Side-chain replacements in a minibinder against a bacterial DUF4262 domain-containing protein

The target is a bacterial DUF4262 domain-containing protein with this sequence: MKPNEVKALQDIEVYGCHILHVLAEDDSPPFCYSMGIEKCTGQPELIITGLKRELTHGIINEYNNRIKNGETFEADRYYDGFLKGFPVLFKKVDRLHYAEYFGWAQWLYGRDHFSALQLIYPTTAGVWPWEAKAIDSYLKMLPRLYRV

The starting minibinder has this sequence: MVKVELTEEDIEIIREIHEELSYYMRTNPALKDPAEFYPEEFKDVSEEELEELKKLRKEYRQKRRLVIKILQEIEKERQ

The two are predicted to dock like this:
Amino acid sequence: MKPNEVKALQDIEVYGCHILHVLAEDDSPPFCYSMGIEKCTGQPELIITGLKRELTHGIINEYNNRIKNGETFEADRYYDGFLKGFPVLFKKVDRLHYAEYFGWAQWLYGRDHFSALQLIYPTTAGVWPWEAKAIDSYLKMLPRLYRV
Amino acid sequence: MVKVELTEEDIEIIREIHEELSYYMRTNPALKDPAEFYPEEFKDVSEEELEELKKLRKEYRQKRRLVIKILQEIEKERQ
């Protein structure tokens, strides 16, 4: 087993979660996602696209901590406390996107035997991705991983 | 715009294409996304080789995204 695989399993054992960071490519924003939250708690994994590594790492840790304290998070509801000064919303990730985004989670759970939420955030002006005024550069940071 | 009719058998073949493509991309070292997980595997690769790998990954991502788009349109029509 490779050292990074050992590290991932150790993080899951110790912290209940391992966090993957994937670099941007020409046609993909950077993104972060959790693995092991469902194994430890039965609650969905979390993916965040387009935000900086340190911020997304902190948000995923907050998500895991609130779950450990008994919270559950529903799709299509607004939540505070994840992004300073702004609400966020969760969308259920379509399993058709798992192979592109969740390679490590597929290794852990066997392909698509897990659930995941995508965190949706507004612009600093409070614009959401479904609004007509959402510009292309913002929308490219939030690929639509959920069903419409 | 091209319009096609799909049988249930056609739809199942499209699902199989998605599965086979996803498996190939997951198991082929040249097609792995540049995750934080494997930075050292590329440290001795030339700039030209890196560009060819990026092109190859992009081509396969585009193919998979097209198959996903088709499957999503099929799902919308069945709602």

All structures and binding effects described here come from computation, not measurement.

The first design, Asp33Asn in the binder's loop, ranks about level with the starting sequence, which remains the reference (the best design so far). The amide removes a negative charge near target Glu25 and rests against that residue. Possibly offsetting this, binder Pro34 leaves Glu25, and binder Glu36 loses its salt bridge to target Arg53.

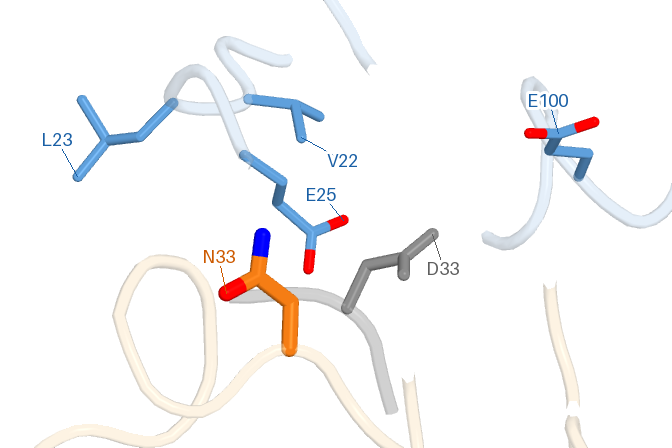
Asp33Asn, with the old side chain gray, the new one orange, and target Val22, Leu23, Glu25 and Glu100 blue. Throughout, dashed lines are the polar contacts of just the one model drawn; the description keeps to bonds found in a majority of the models.

Arg26Lys, in the binder's first helix, is predicted to be tolerated and is not retained. Arginine grazes target Gln106, whereas lysine lies against target Trp104. The positive charge is preserved, but the binder adopts a different pose, which complicates a direct comparison.

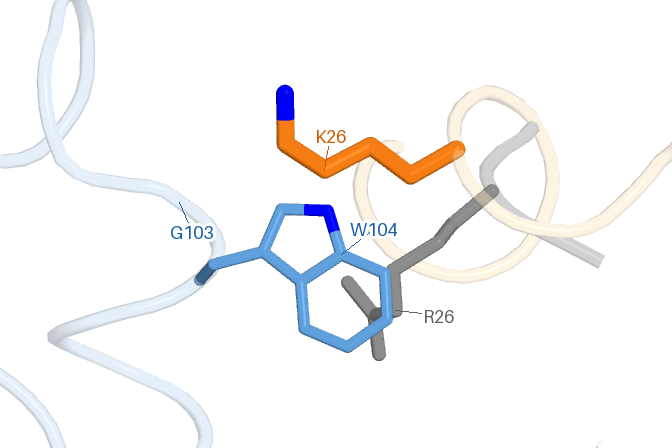
Arg26Lys with target Gly103 and Trp104, the old binder superposed on the new pose.

Ile68Val, in the second helix, gives a large predicted gain and becomes the reference. Isoleucine sits against target Leu96, while the smaller valine only brushes Leu96 and His97. Binder Glu36 gains contact with target Trp104 but loses its salt bridge, binder Gln72 hydrogen-bonds to target Asp94, and binder Asp33 is no longer close to target Glu25. Reduced bulk may let the binder settle more favorably.

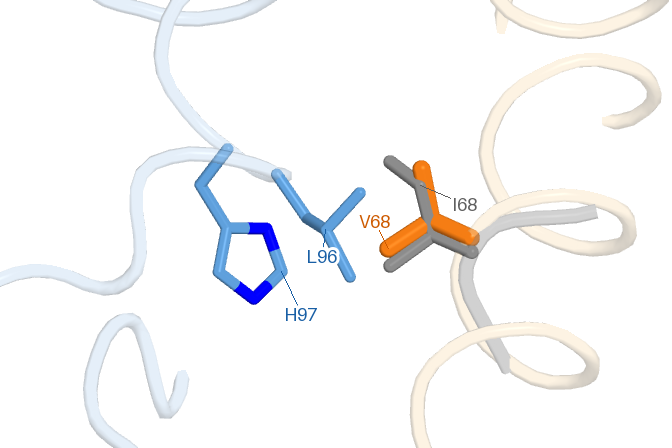
Ile68Val with target Leu96 and His97.

Lys58His and Arg65Thr, combined in the second helix, are predicted to weaken binding greatly and are discarded. In the reference, Lys58 contacts target Asp27, while Arg65 forms salt bridges with target Asp27 and Glu100 and hydrogen-bonds to Ser28 and the Asp27 backbone. The variant cannot be placed reliably. A short, neutral threonine is unlikely to sustain that network, although this design does not separate the replacements.

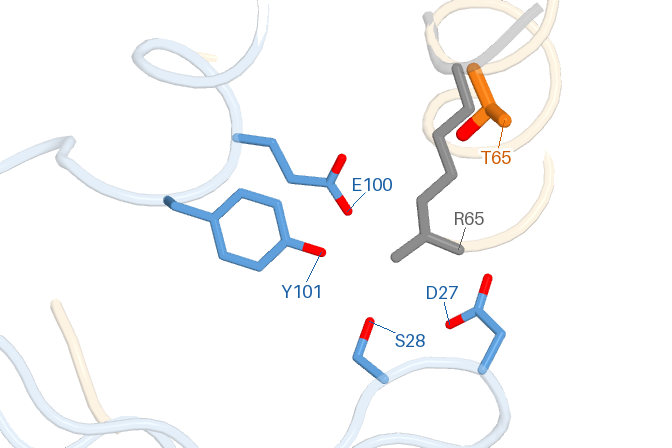
Arg65Thr with target Asp27, Ser28, Glu100 and Tyr101, the variant superposed on the earlier pose.

Arg26Leu, in the first helix, ranks far worse and is dropped. It removes a positive charge near target Arg111, but leucine makes only marginal contact with target Gln106. The pose shifts, and binder Arg61 gives up its packing with target Glu25 and its salt bridge to Asp27, pairing with Glu100 instead. A hydrophobic side chain may suit these polar surroundings poorly.

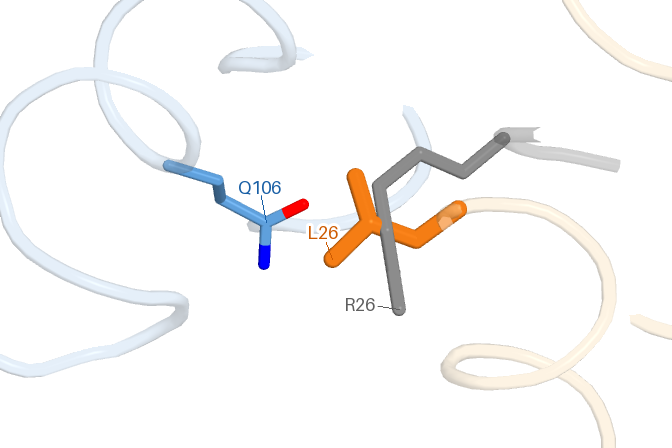
Arg26Leu with target Gln106.

Asp33Asn in the loop, together with Leu53Arg in the second helix, is predicted to boost binding, and both enter the reference. Asp33 has no persistent target contact, and Asn33 lightly touches target Val22 and Phe31. Binder position 53 has no stable partner before or after. These contacts do not explain the gain, and since Asp33Asn alone is neutral in the starting background, neither replacement can take the credit.

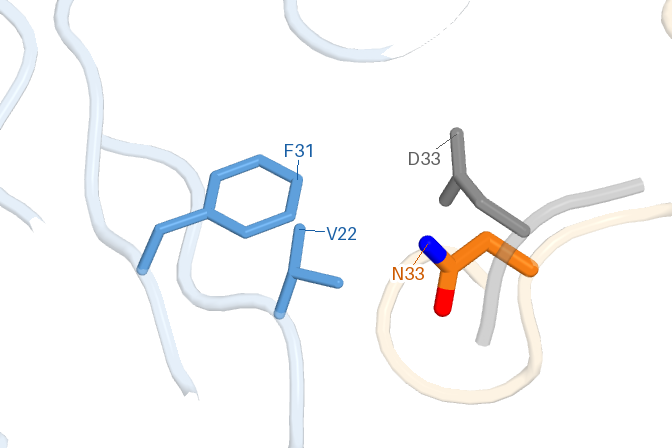
Asp33Asn with target Val22 and Phe31.

The loop replacement Phe37Asn ranks better and is carried forward. Phenylalanine makes no lasting contact in the reference, whereas asparagine hydrogen-bonds to the backbone of target Ile19 and His21. A small amide plausibly suits the exposed backbone groups of this strand. Binder His18 and Met25 also engage target Leu96 and Glu100, respectively, while binder Lys58 and Arg64 lose contacts with target Asp27 and Ala99.

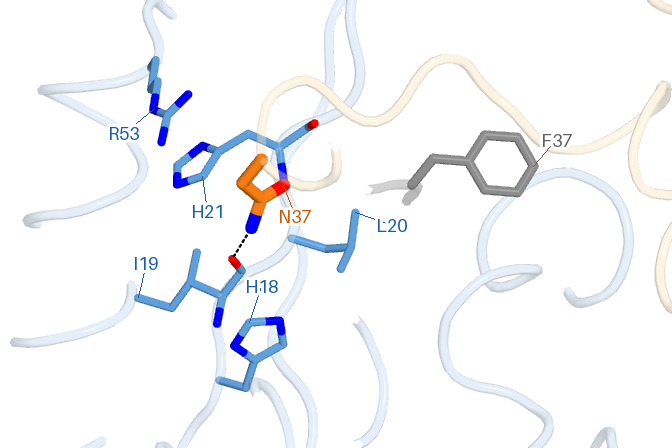
Phe37Asn with target His18, Ile19, Leu20, His21 and Arg53, the old binder superposed on the new pose.

Lys58His alone leaves predicted binding essentially unchanged, and the reference stands. Lysine skims target Asp26 and Asp27; histidine rests against Asp27 and hydrogen-bonds to it, while binder Arg65 loses its salt bridge there. This tolerance points to Arg65Thr as the likelier cause of the earlier paired loss, though the backgrounds differ.

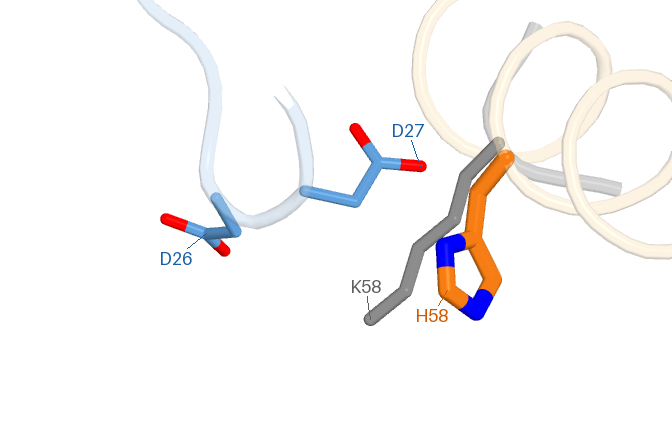
Lys58His with target Asp26 and Asp27.

Glu41Asn, in the loop, is predicted to diminish binding and is not kept. Glutamate lies against target Trp104, which the shorter asparagine scarcely reaches. Binder Phe42 also leaves Trp104, and hydrogen bonds from binder Lys32 and Asn33 to target Gly103 and Trp104 disappear. Glu41 may therefore help organize the loop around the tryptophan.

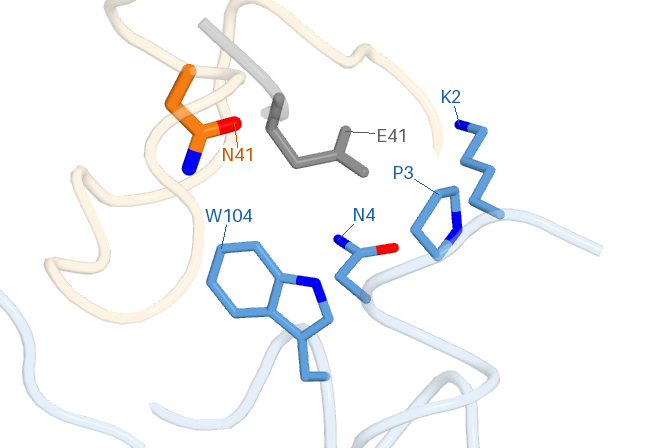
Glu41Asn with target Lys2, Pro3, Asn4 and Trp104.

Arg26Gln ranks alongside the reference and does not displace it. Glutamine preserves contact with target Gln106 and Arg111, adds a hydrogen bond to Gln106 and removes the like-charge pairing, while binder Met25 leaves target Glu100. Taken with the lysine and leucine designs, this suggests that polarity matters more than charge at position 26.

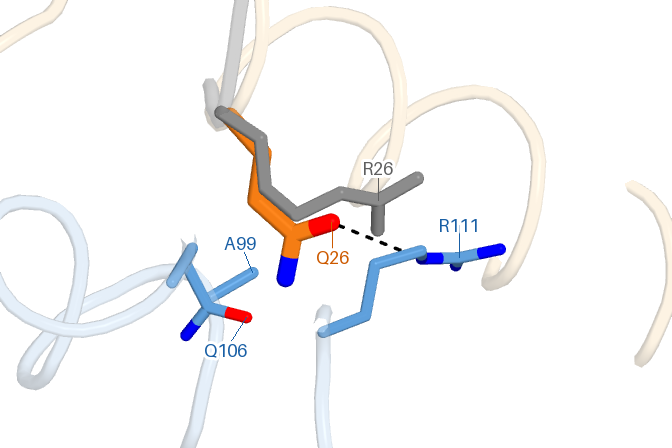
Arg26Gln with target Ala99, Gln106 and Arg111.

Combining Pro34Asn and Glu36Ile in the loop produces a predicted loss, so neither is retained. Their main-chain hydrogen bonds to target Leu23 and His21 survive. However, position 34 loses its packing with target Leu23 and Glu25, and isoleucine cannot form glutamate's salt bridge to target Arg53. Binder Lys32 and Asn33 also lose contacts around target Trp104. Lost proline rigidity, lost charge or both could be responsible.

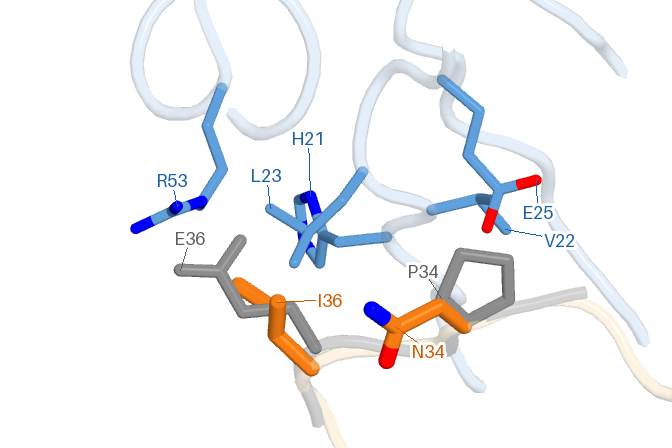
Pro34Asn and Glu36Ile with target His21, Val22, Leu23, Glu25 and Arg53.

Glu73Lys, in the second helix, is predicted to be neutral and is not adopted. Neither side chain engages the target consistently, which probably explains why charge reversal matters little. The contact between binder Met25 and target Glu100 again lapses without evident cost.

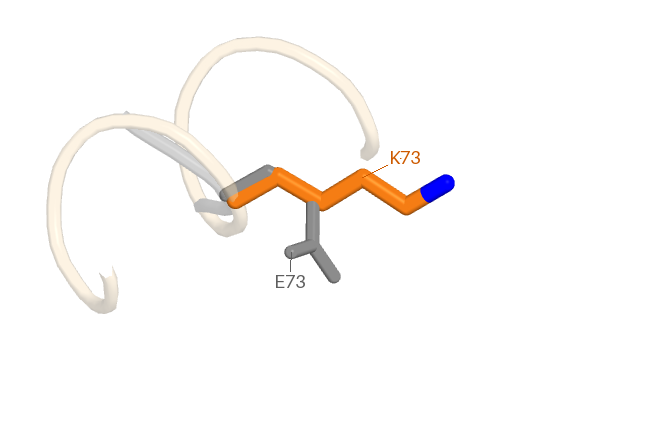
Glu73Lys, with no target residue near enough to be drawn.

Asn33Ile is predicted to be damaging, and asparagine stays. Both side chains contact target Val22, but Asn33 also hydrogen-bonds to the backbone of target Glu100 and, through its own backbone, to target Trp104. With isoleucine these bonds vanish, as do those from binder Lys32 and Pro34 to target Gly103 and Leu23. Hydrophobic contact alone appears insufficient to seat this part of the loop.

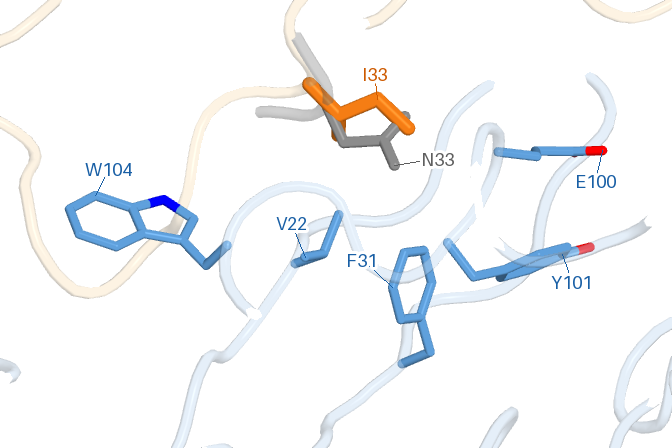
Asn33Ile with target Val22, Phe31, Glu100, Tyr101 and Trp104.

Met25Val, in the first helix, brings no clear predicted change and is not carried forward. Methionine reaches target Glu100, while valine only grazes target Ala99. New contacts elsewhere, including a salt bridge from binder Lys54 to target Asp26, may compensate, or the methionine contact may simply contribute little.

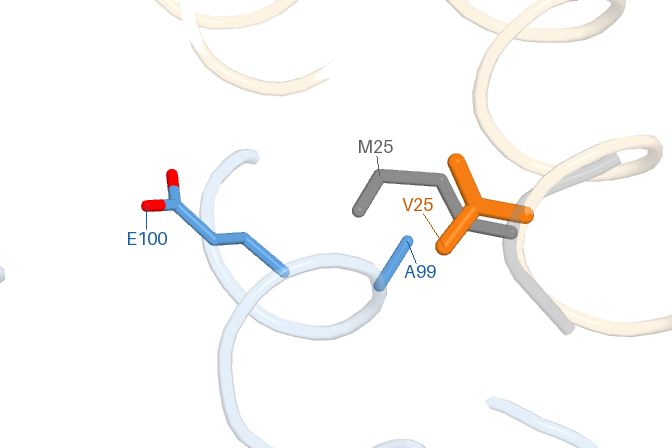
Met25Val with target Ala99 and Glu100.

Asn37Glu ranks about the same as the reference, which keeps asparagine. Glutamate loses the bond to the backbone of target Ile19 but retains that to His21. It adds hydrogen bonds to target Lys7 and the His21 side chain, packing with Leu20 and His21, and a salt bridge to target Arg53. Meanwhile, binder Pro34 detaches from target Leu23 and Glu25, suggesting a trade between neighboring parts of the loop.

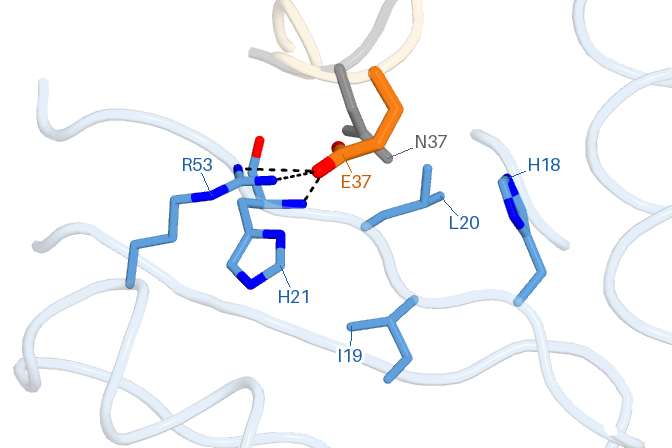
Asn37Glu with target His18, Ile19, Leu20, His21 and Arg53.

Asn37Gln is predicted to weaken binding and is set aside. Glutamine keeps the hydrogen bonds to the backbone of target Ile19 and His21 and adds contacts with target Lys7, Leu20 and His21. The contacts do not account for the loss; the longer amide side chain may be costlier to hold in place.

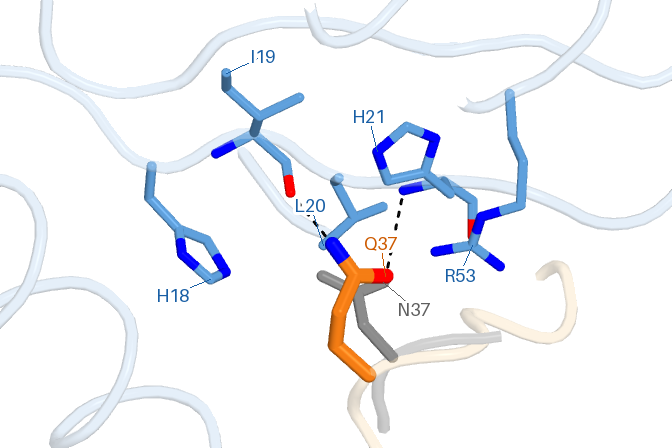
Asn37Gln with target His18, Ile19, Leu20, His21 and Arg53.

With Glu41Arg, the design ranks worse and the reference is unchanged. Arginine makes only glancing contact with target Asn4 and Trp104, replacing glutamate's closer fit against the tryptophan. As with Glu41Asn, binder Asn33 and Phe42 lose their Trp104 contacts. That both a shorter and a longer residue do this supports a role for glutamate in positioning the loop.

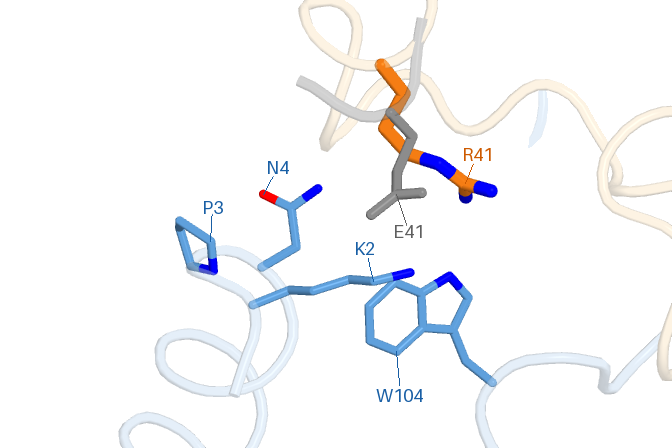
Glu41Arg with target Lys2, Pro3, Asn4 and Trp104.

Arg64His, in the second helix, is predicted to strengthen binding and becomes the reference. Arginine's hydrogen bond to the backbone of target Leu96 gives way to light contacts with target Leu96, His97, Ala99 and Glu100. Binder Lys58 regains contact with target Asp27, while binder Gln72 loses its bond to His97. The compact ring may fit more easily beside this target helix, but the contacts offer no clear explanation.

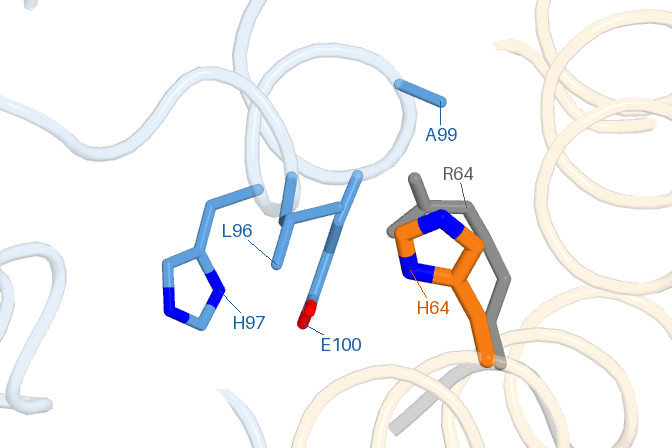
Arg64His with target Leu96, His97, Ala99 and Glu100.

Asn37Glu, repeated in the His64 background, is predicted to be tolerated and is not adopted. Glutamate again exchanges the bond to target Ile19 for contacts that include target Leu20 and a salt bridge to target Arg53. Binder Pro34 loses its packing with target Val22, Leu23 and Glu25, consistent with the same trade within the loop.

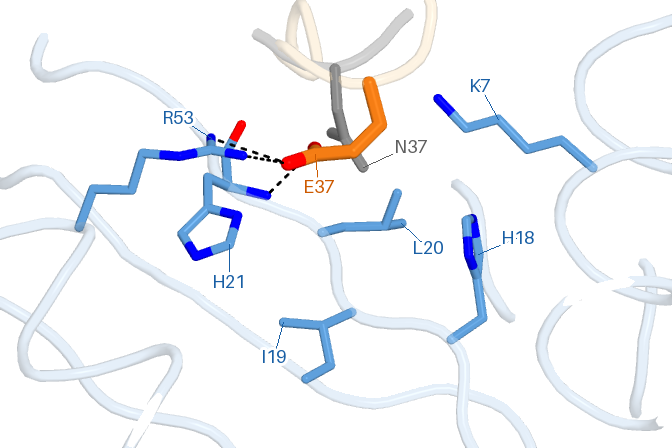
Asn37Glu with target Lys7, His18, Ile19, Leu20, His21 and Arg53.

The best design overall carries Asp33Asn, Phe37Asn, Leu53Arg, Arg64His and Ile68Val. It ranks far better than the start, and its interface is predicted with confidence. Its sequence is: MVKVELTEEDIEIIREIHEELSYYMRTNPALKNPAENYPEEFKDVSEEELEERKKLRKEYRQKHRLVVKILQEIEKERQ

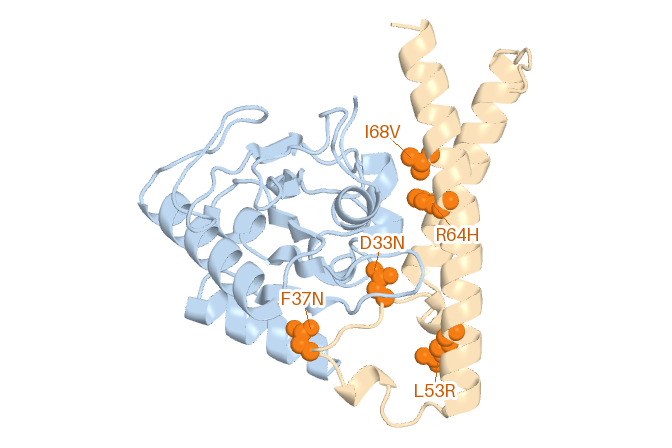
The final complex, with the target pale blue, the binder pale orange and side chains that differ from the start as orange spheres.

The predictions favor a binder whose loop follows the target strand around His21 and gathers around target Trp104. Binder Pro34 and Glu36 pair with the backbone of target Leu23 and His21, and Glu36 adds a salt bridge to target Arg53. Position 33 favors a small hydrogen-bonding amide. Position 37 favors asparagine, with glutamate about equal and glutamine or phenylalanine worse. Glutamate is preferred at position 41, where it joins binder Lys32, Ala35, Tyr38 and Phe42 against the tryptophan.

On the second helix, the predictions favor basic side chains facing the target's acidic Glu25, Asp26, Asp27 and Glu100. Binder Lys54, Arg57, Arg61 and Arg65 supply the salt bridges, while position 58 accepts lysine or histidine. Near target Leu96, the smaller valine at 68 and histidine at 64 are preferred, and binder His18 and Leu71 add packing. On the first helix, position 26 favors a long polar residue. Positions 25 and 73 tolerate the replacements tried.

The changes predicted to diminish binding, and so best avoided, are branched hydrophobic residues at 26 or 33, asparagine or arginine at 41, joint loss of Pro34 and Glu36, and probably loss of Arg65. Added contacts at a single position do not reliably bring a predicted gain, so each replacement is best judged by its effect on the whole interface.